Researcher: The target is a bacterial cupin type-2 domain-containing protein: MNNIFAKLPSQAQSSELINNLLQTRHFSLKRIISTGQATPDGEWYNQEEDEWCILLTGSAALRFEGQSELIELKPGDHIHIPAHKRHQVAWTKLGEPSVWLALHYHAD

The starting minibinder is: SIPKDLEELILLLMNYAMVLVSIYRSYGPRIVDPEKWTDDQKKKADDAWKVIEAISDKIAAKEAELAAKAAQ

A model of the two together, with the target as the first chain:
């Protein structure tokens, strides 16, 4: 990929767009594009990998199981999500794409 | 758990990803319109990305070394 902001969607998508930018055995670096998606009620991500992600443009909020307050992200905000920490995407901005850089890696 | 020097390379890559993002954010509202970036902006972003690629290559090389040792 020649530019992380290339080929952004002009319309909302039914699911997030994910591009694998770099990959080794122990990590992947991905671009994720959200256009208003949220994790369905009652569903949780529960990943085998650690995740570090950073928001480049747009806005979003995450929800962690057992925490009542959302974690809102603005451009430049980043967060580490430990392996097996259950979380949701509570919302992502409508009306423009939100662009993320996500690093998934195996610590053990 | 992974070897410490491999973990350090992954953390270094993460740190340079933050550097790349800070470069992008300095471009202001035209961040999503790379066709309008100046030549200097394009080069700076490309150079930062090449550092990230080089770290990824070092990670892959270390993984291959470890796999070869495990096969002995």
């Amino acid at each position: 990929m020649n530019n992380i902001f290339a080929k952004l969607p002009s319309q909302a998508q039914s699911s997030e767009l994910i591009n694998n930018l770099l990959q080794t055995r122990h990590f992947s670096l991905k671009r994720i594009i959200s256009t208003g998606q949220a994790t369905p009620d009652g569903e949780w991500y529960n990943q085998e990998e650690d995740e570090w992600c950073i928001l480049l443009t747009g806005s979003a909020a995450l929800r962690f199981e057992g925490q009542s307050e959302l974690i809102e992200l603005k451009p430049g905000d980043h967060i580490h999500i430990p392996a097996h920490k259950r979380h949701q995407v509570a919302w992502t901005k409508l009306g423009e794409p939100s662009v993320w850089l996500a690093l998934h890696y195996h610590a053990d | 758990s992974i070897p410490k020097d491999l973990e350090e390379l992954i953390l270094l890559l993460m740190n340079y990803a933050m550097v790349l993002v800070s470069i992008y954010r300095s471009y202001g509202p035209r961040i999503v319109d790379p066709e309008k970036w100046t030549d200097d902006q394009k080069k700076k972003a490309d150079d930062a990305w090449k550092v990230i690629e080089a770290i990824s290559d070092k990670i892959a090389a270390k993984e291959a070394e470890l796999a070869a040792k495990a096969a002995q």

Modeller: Every structure and binding change here is a computed prediction, not an experimental observation.

Researcher: The first candidate carries the binder mutation E63D. What happens?

Modeller: Binder Glu63, in helix 2, hydrogen-bonds to target Thr24 and His26 and to the backbone of Arg25 and His26. The mutation brings a large predicted loss, leaving no reliable pose. Aspartate keeps the charge but is one carbon shorter, so it probably cannot reach those partners.

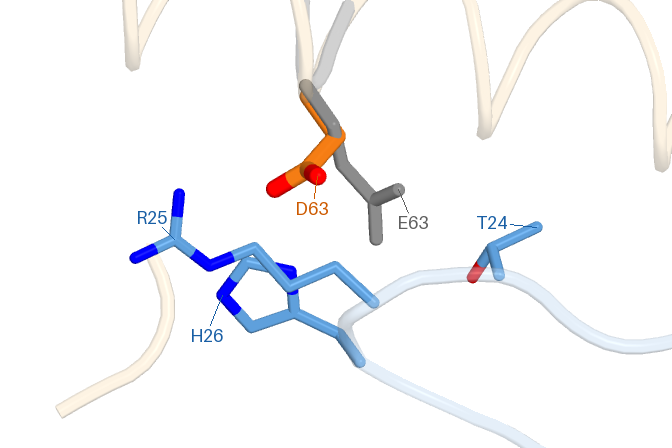
E63D overlaid on the earlier pose by target Thr24, Arg25 and His26, with the old side chain gray, the new orange and target residues blue. In every panel, a dashed line is a polar contact in that particular model; only those that persist from model to model count as bonds in the text.

Researcher: What about M18V, E53V and S56Y?

Modeller: Met18, in helix 1, lies against target Trp52 and His78. In helix 2, Glu53 grazes target Leu22 and Ser56 meets Phe27. Predicted affinity decreases sharply. Val18 only brushes the target, Val53 has no lasting contact, and Tyr56 meets target Leu22 and Thr24 instead of Phe27. Lost packing at either 18 or 56 could be responsible.

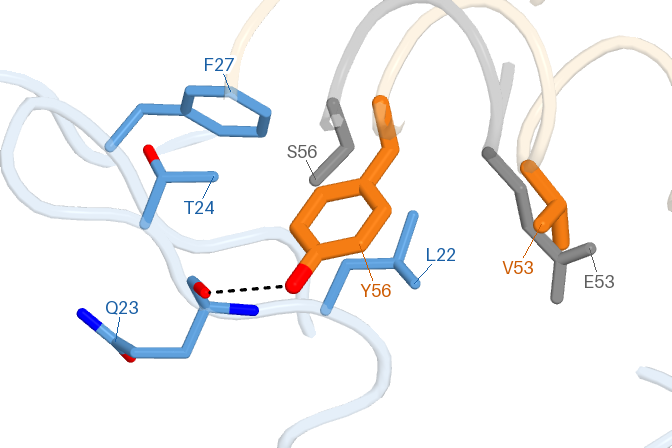
S56Y and E53V near target Leu22, Thr24 and Phe27.

Researcher: And L13M, S56L and E63S?

Modeller: Leu13 rests on target Phe27 and Leu103, Ser56 shares Phe27, and Glu63 bonds to the target's Thr24–His26 loop. The predicted loss is large, and the binder's placement becomes uncertain. Serine is probably too short to replace glutamate, though the other mutations may contribute.

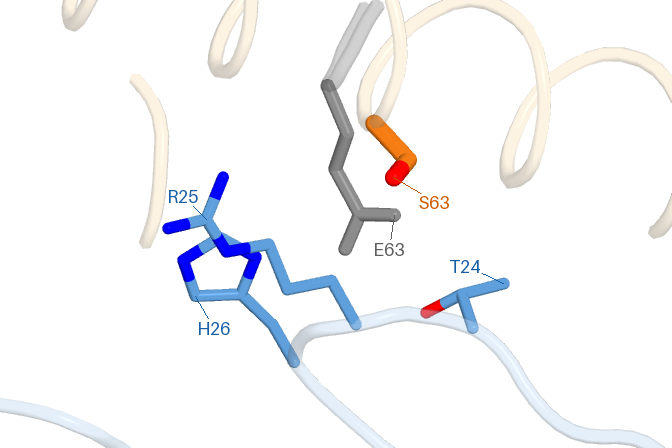
E63S overlaid on the earlier pose by target Thr24, Arg25 and His26.

Researcher: How do L13I, L20H and V51E fare?

Modeller: Leu13 covers target Phe27 and Leu103, Leu20 skims target Ile4, and Val51 has no regular partner. Predicted affinity decreases steeply, with no dependable pose. Branching near the backbone at 13, or polar histidine beside a greasy surface, may fit badly.

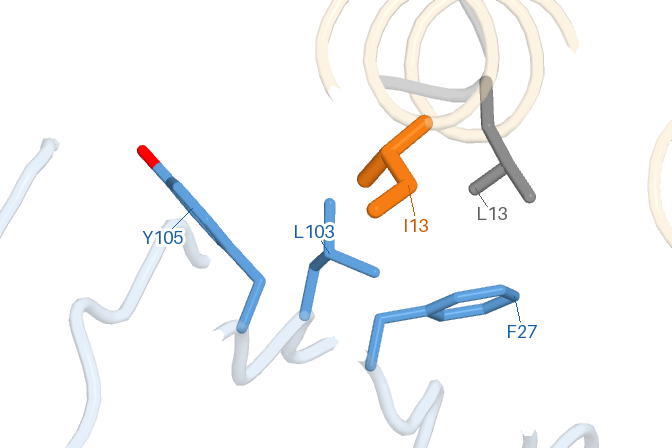
L13I overlaid on the earlier pose by target Phe27, Leu103 and Tyr105.

Researcher: What of M18I, R25F and W37H?

Modeller: Met18 contacts target Trp52 and His78, Arg25 hydrogen-bonds to the backbone of target Pro75, and Trp37, in the binder's loop, lies on target Asn3 and Phe5. The result is a large predicted loss, without a trustworthy pose. Phenylalanine cannot donate arginine's hydrogen bond and histidine covers less than tryptophan, so either could matter.

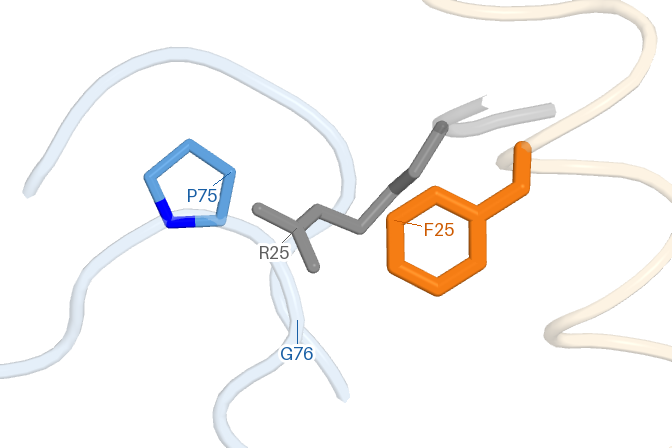
R25F overlaid on the earlier pose by target Pro75 and Gly76.

Researcher: And P3K, L20V and I55V?

Modeller: Of these binder residues, only Leu20 reaches the target, lightly, at Ile4. Predicted affinity increases, and this becomes the working design. Lys3 brushes target Ala107 and Asp108, while Val20 and Val55 make no persistent contact. Binder Ile2 and Trp49 lose target Ala107 and Leu22, respectively. Lysine's attraction to aspartate might help, but the contacts offer no clear explanation.

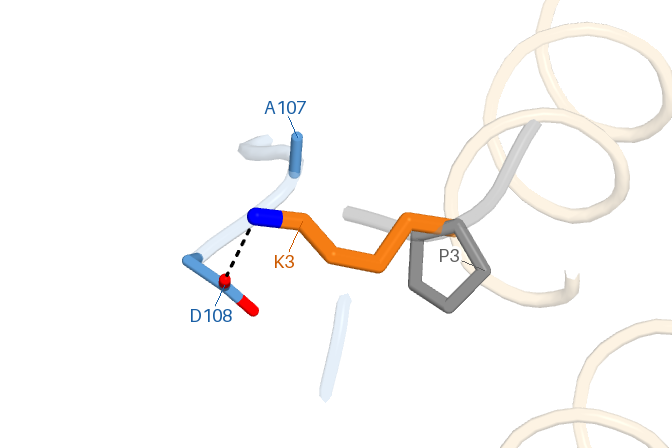
P3K near target Ala107 and Asp108.

Researcher: What about R30K, E35D and A45V?

Modeller: Binder Arg30 and Glu35 in the loop, and Ala45 in helix 2, have no stable target contacts. There is a predicted gain, so all three mutations join the working design. The new residues also lack partners, but binder Tyr24 picks up target Leu56, Val32 picks up Phe5, and Arg25 recovers its bond to Pro75. The effect may be indirect, through how the loop settles.

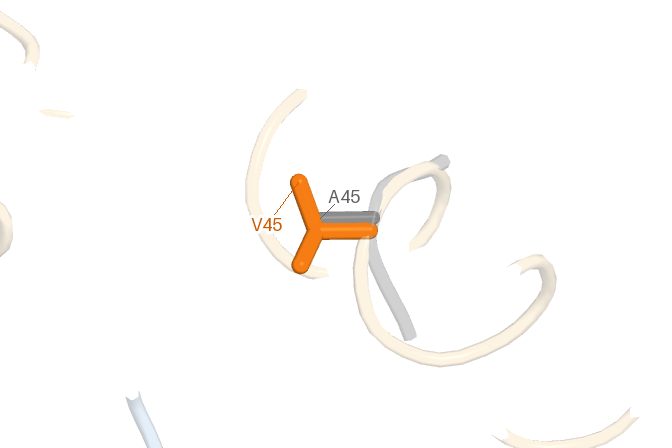
A45V, with no target residue close enough to draw.

Researcher: How about E7V, M14F and P34L?

Modeller: Glu7 grazes target Ala107, Met14 nestles among target Trp52, Leu103 and Tyr105, and Pro34 meets target Asn3 and Phe5. Predicted affinity decreases greatly, and no convincing pose emerges. A rigid ring may not fit where methionine bends, and losing proline may loosen the loop.

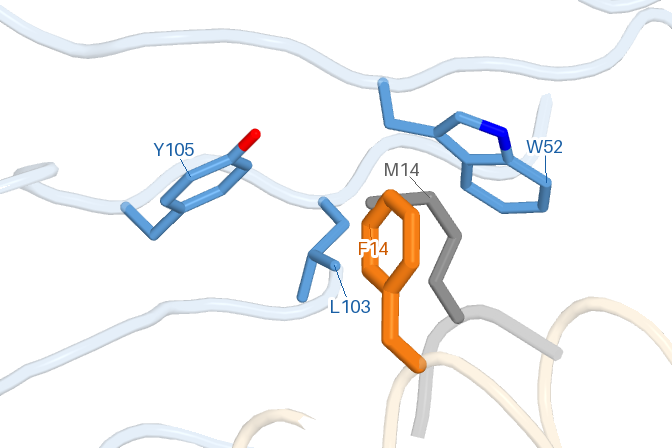
M14F near target Trp52, Leu103 and Tyr105.

Researcher: And L13F, R25Q and E63F?

Modeller: Leu13 sits by target Phe27 and Leu103, while Arg25 and Glu63 hydrogen-bond to target Pro75 and the Thr24–His26 loop, respectively. A large predicted loss follows, with the pose unresolved. Phenylalanine cannot reproduce glutamate's bonds, a plausible cause though not an isolated one.

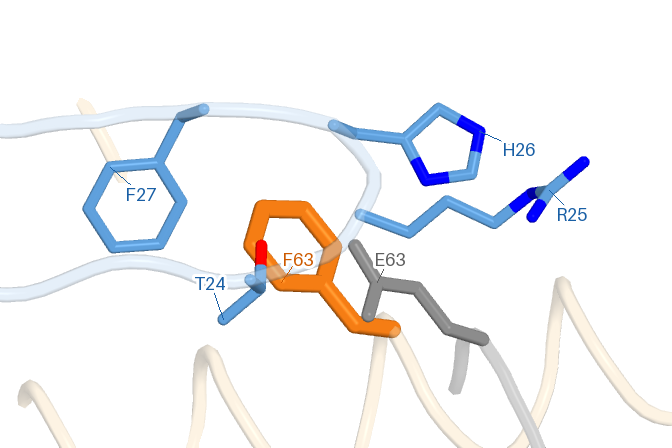
E63F overlaid on the earlier pose by target Thr24, Arg25, His26 and Phe27.

Researcher: What do I10S, A17M and I52F do?

Modeller: Ile10 leans on target Tyr105, Ala17 faces target Trp52, and Ile52 skims target Leu22 and Leu29. Predicted affinity decreases sharply, and the binder cannot be placed reliably. Serine removes nonpolar surface, while the larger residues may crowd the target's strands.

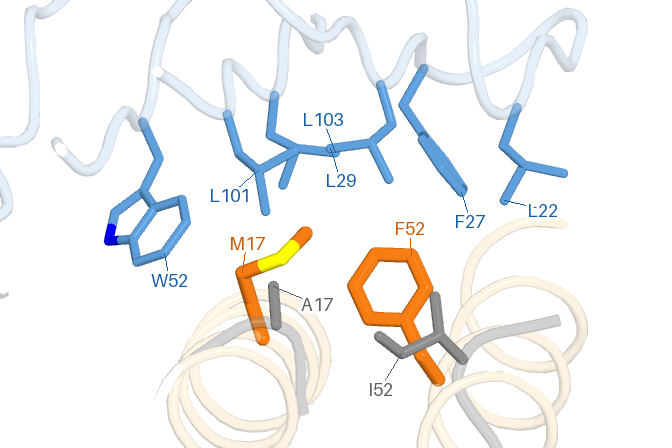
A17M and I52F near target Leu22, Leu29, Trp52 and Leu103.

Researcher: And K3P, M18I and V20M?

Modeller: Lys3 brushes target Ala107 and Asp108, Met18 contacts Trp52 and His78, and Val20 now grazes Leu101. This candidate shows a large predicted loss. Pro3 has no lasting contact, yet Ile18 and Met20 keep the same partners. Elsewhere, some contacts return and others vanish, including binder Ser56 with target Phe27. These changes do not readily explain so large an effect.

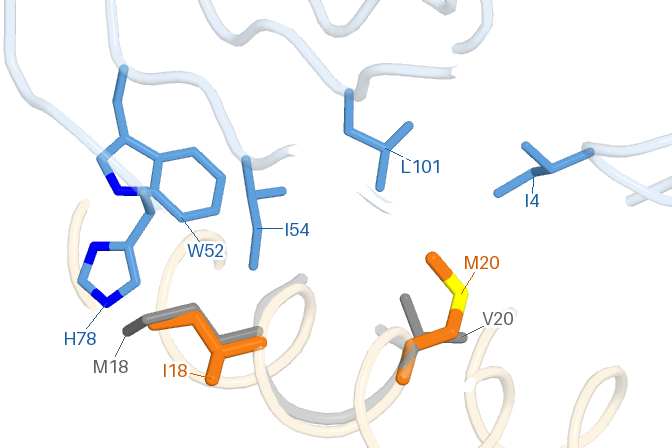
M18I and V20M near target Trp52, His78 and Leu101.

Researcher: What about A17I, Y24I and E53D?

Modeller: Ala17 meets target Trp52, Tyr24 spans target Ile4, Phe5 and Leu56, and Glu53 rests on target Leu22. Predicted affinity decreases. Ile17 adds target Leu29, but Ile24 loses Leu56 and Asp53 scarcely reaches Leu22. The shortened side chains may cost more than Ile17 adds.

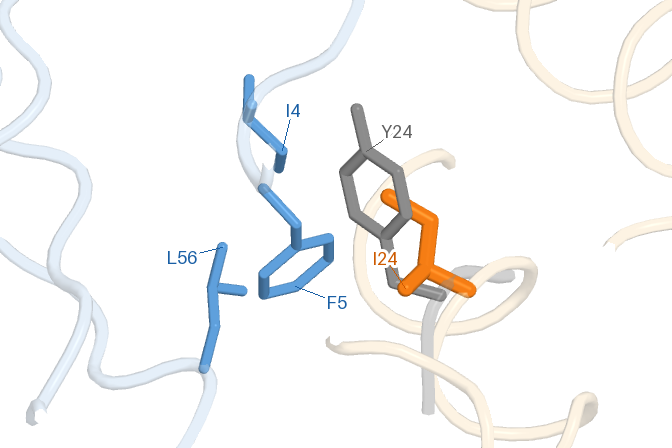
Y24I near target Ile4, Phe5 and Leu56.

Researcher: How do M18V, V32W and I59M fare?

Modeller: Met18 touches target Trp52 and His78, Val32 touches Phe5 and Leu8, and Ile59 touches Thr24 and Phe27. Predicted affinity is about level, so the working design stays. Val18 disengages, Met59 keeps only Phe27, and Trp32 adds a backbone hydrogen bond with target Asn3. The binder shifts, and new contacts may offset lost ones.

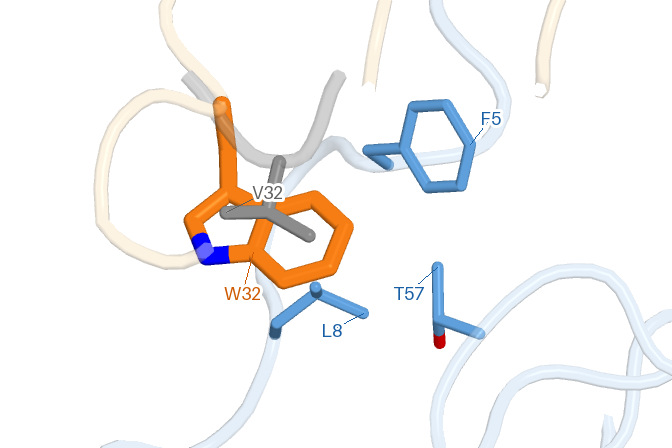
V32W near target Phe5, Leu8 and Thr57.

Researcher: And I31V alone?

Modeller: Ile31, in the binder's loop, contacts target Phe5 and Thr57. Predicted binding is essentially unchanged, and the mutation is not kept. Valine retains only Phe5, suggesting that the Thr57 contact adds little here.

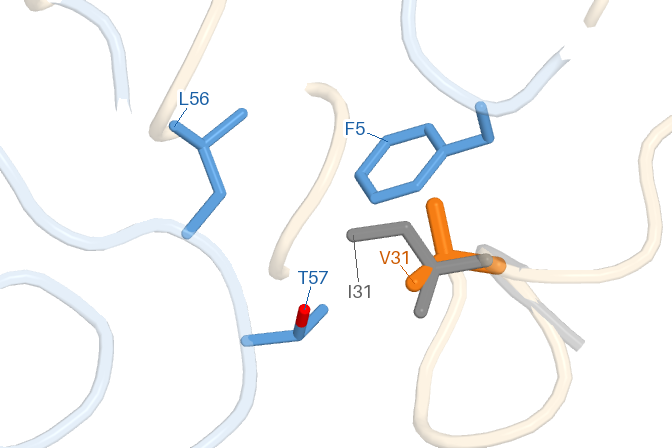
I31V near target Phe5, Leu56 and Thr57.

Researcher: What does S56M do?

Modeller: Binder Ser56 sits against target Phe27. This mutation alone causes a large predicted loss and leaves no credible pose. Methionine probably needs more room than is available, which also fits the candidates carrying tyrosine or leucine here.

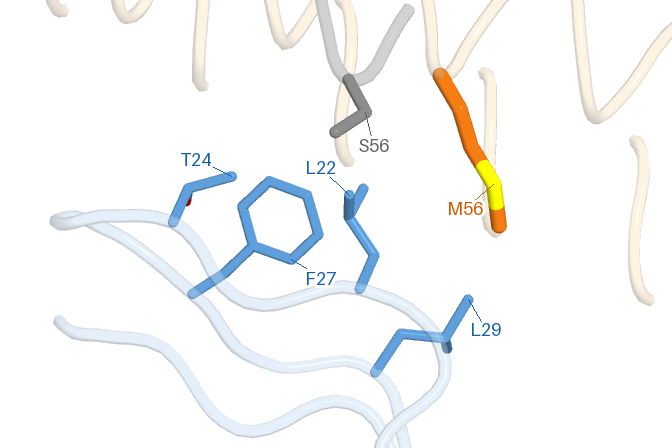
S56M near target Leu22, Thr24, Phe27 and Leu29.

Researcher: And I31Y?

Modeller: Ile31 again starts against target Phe5 and Thr57. Predicted affinity decreases steeply. Tyr31 keeps Phe5 and hydrogen-bonds to the backbone of target Leu56, but binder Tyr24 loses Leu56, and Arg25 loses target Pro75's hydrogen bond and Gly76. Since valine is tolerated, the bulky ring probably displaces its neighbours.

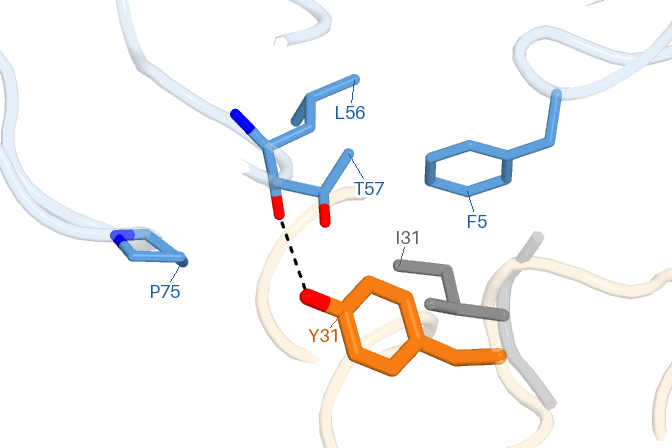
I31Y near target Phe5, Leu56, Thr57 and Pro75.

Researcher: What about P29G?

Modeller: Pro29, in the binder's loop, has no consistent target contact. The mutation gives a predicted gain and enters the working design. Gly29 has no partner either, but the pose shifts. Binder Ile2 reaches target His26, Leu6 trades His26 for Phe27 and Tyr105, Leu13 leaves Phe27, and Met14 leaves Leu103. Glycine's flexibility may let helix 1 settle differently, though the same exchanges accompany the V32W candidate without a predicted gain.

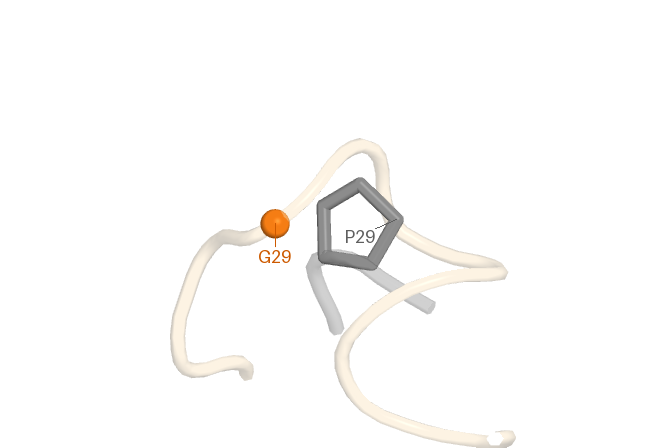
P29G, with no target residue close enough to draw.

Researcher: And L6F, V20M and I52K?

Modeller: Leu6 lies on target Phe27 and Tyr105, Val20 now fits against target Ile4, Phe5 and Leu56, and Ile52 grazes target Leu22. The predicted loss is large. Phe6 adds target Ala107, but Met20 keeps only Phe5, and Lys52 skims Leu29. Binder Leu9 and Ser56 both lose target Phe27. Poorer fit at 20, or a charge beside the target's leucines, may be responsible.

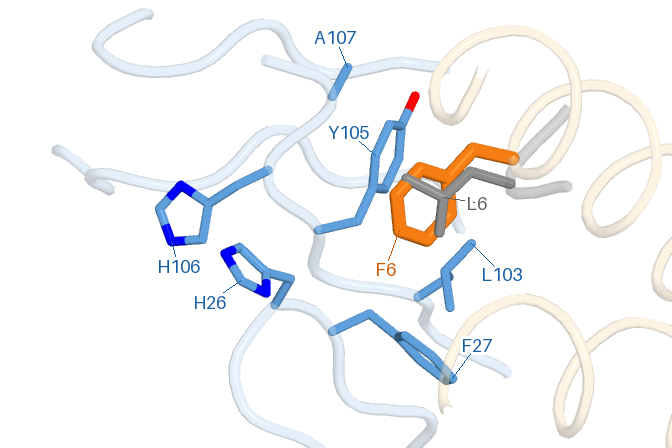
L6F near target Phe27, Tyr105 and Ala107.

Researcher: Which design is best overall?

Modeller: The one carrying P3K, L20V, P29G, R30K, E35D, A45V and I55V, with a large predicted gain over the start: SIKKDLEELILLLMNYAMVVVSIYRSYGGKIVDPDKWTDDQKKKVDDAWKVIEAVSDKIAAKEAELAAKAAQ

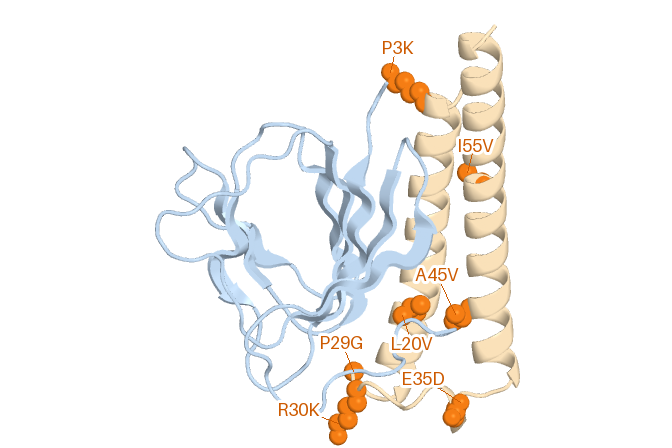
The final complex, with the target pale blue, the binder pale orange and side chains that differ from the start as orange spheres.

Researcher: What does this target want from a binder?

Modeller: The predictions favor a nonpolar face on helix 1. Binder Leu6, Leu9, Ile10, Leu13 and Met14 cover the patch formed by target Phe27, Trp52, Leu103 and Tyr105, while Ala17, Val20 and Val21 extend across target Ile54 and Leu56. The binder's Ile31, Pro34 and Trp37 gather around target Phe5, and its Trp49 covers target Leu21, Leu22 and Leu29.

They also favor polar side chains with reach: glutamate at binder position 63 for the target's Thr24–His26 loop and, less certainly, arginine at 25 for the backbone of target Pro75. A small residue suits binder position 56, isoleucine or valine suits 31, and glycine helps at 29 without a target contact of its own.

They disfavor shortening binder Glu63 and adding bulk at 56 or 31. Methionine at 20 also looks unpromising, though it only appears alongside other mutations. Every predicted gain comes from positions with little or no target contact when mutated, which favors keeping the main contact residues and adjusting their surroundings.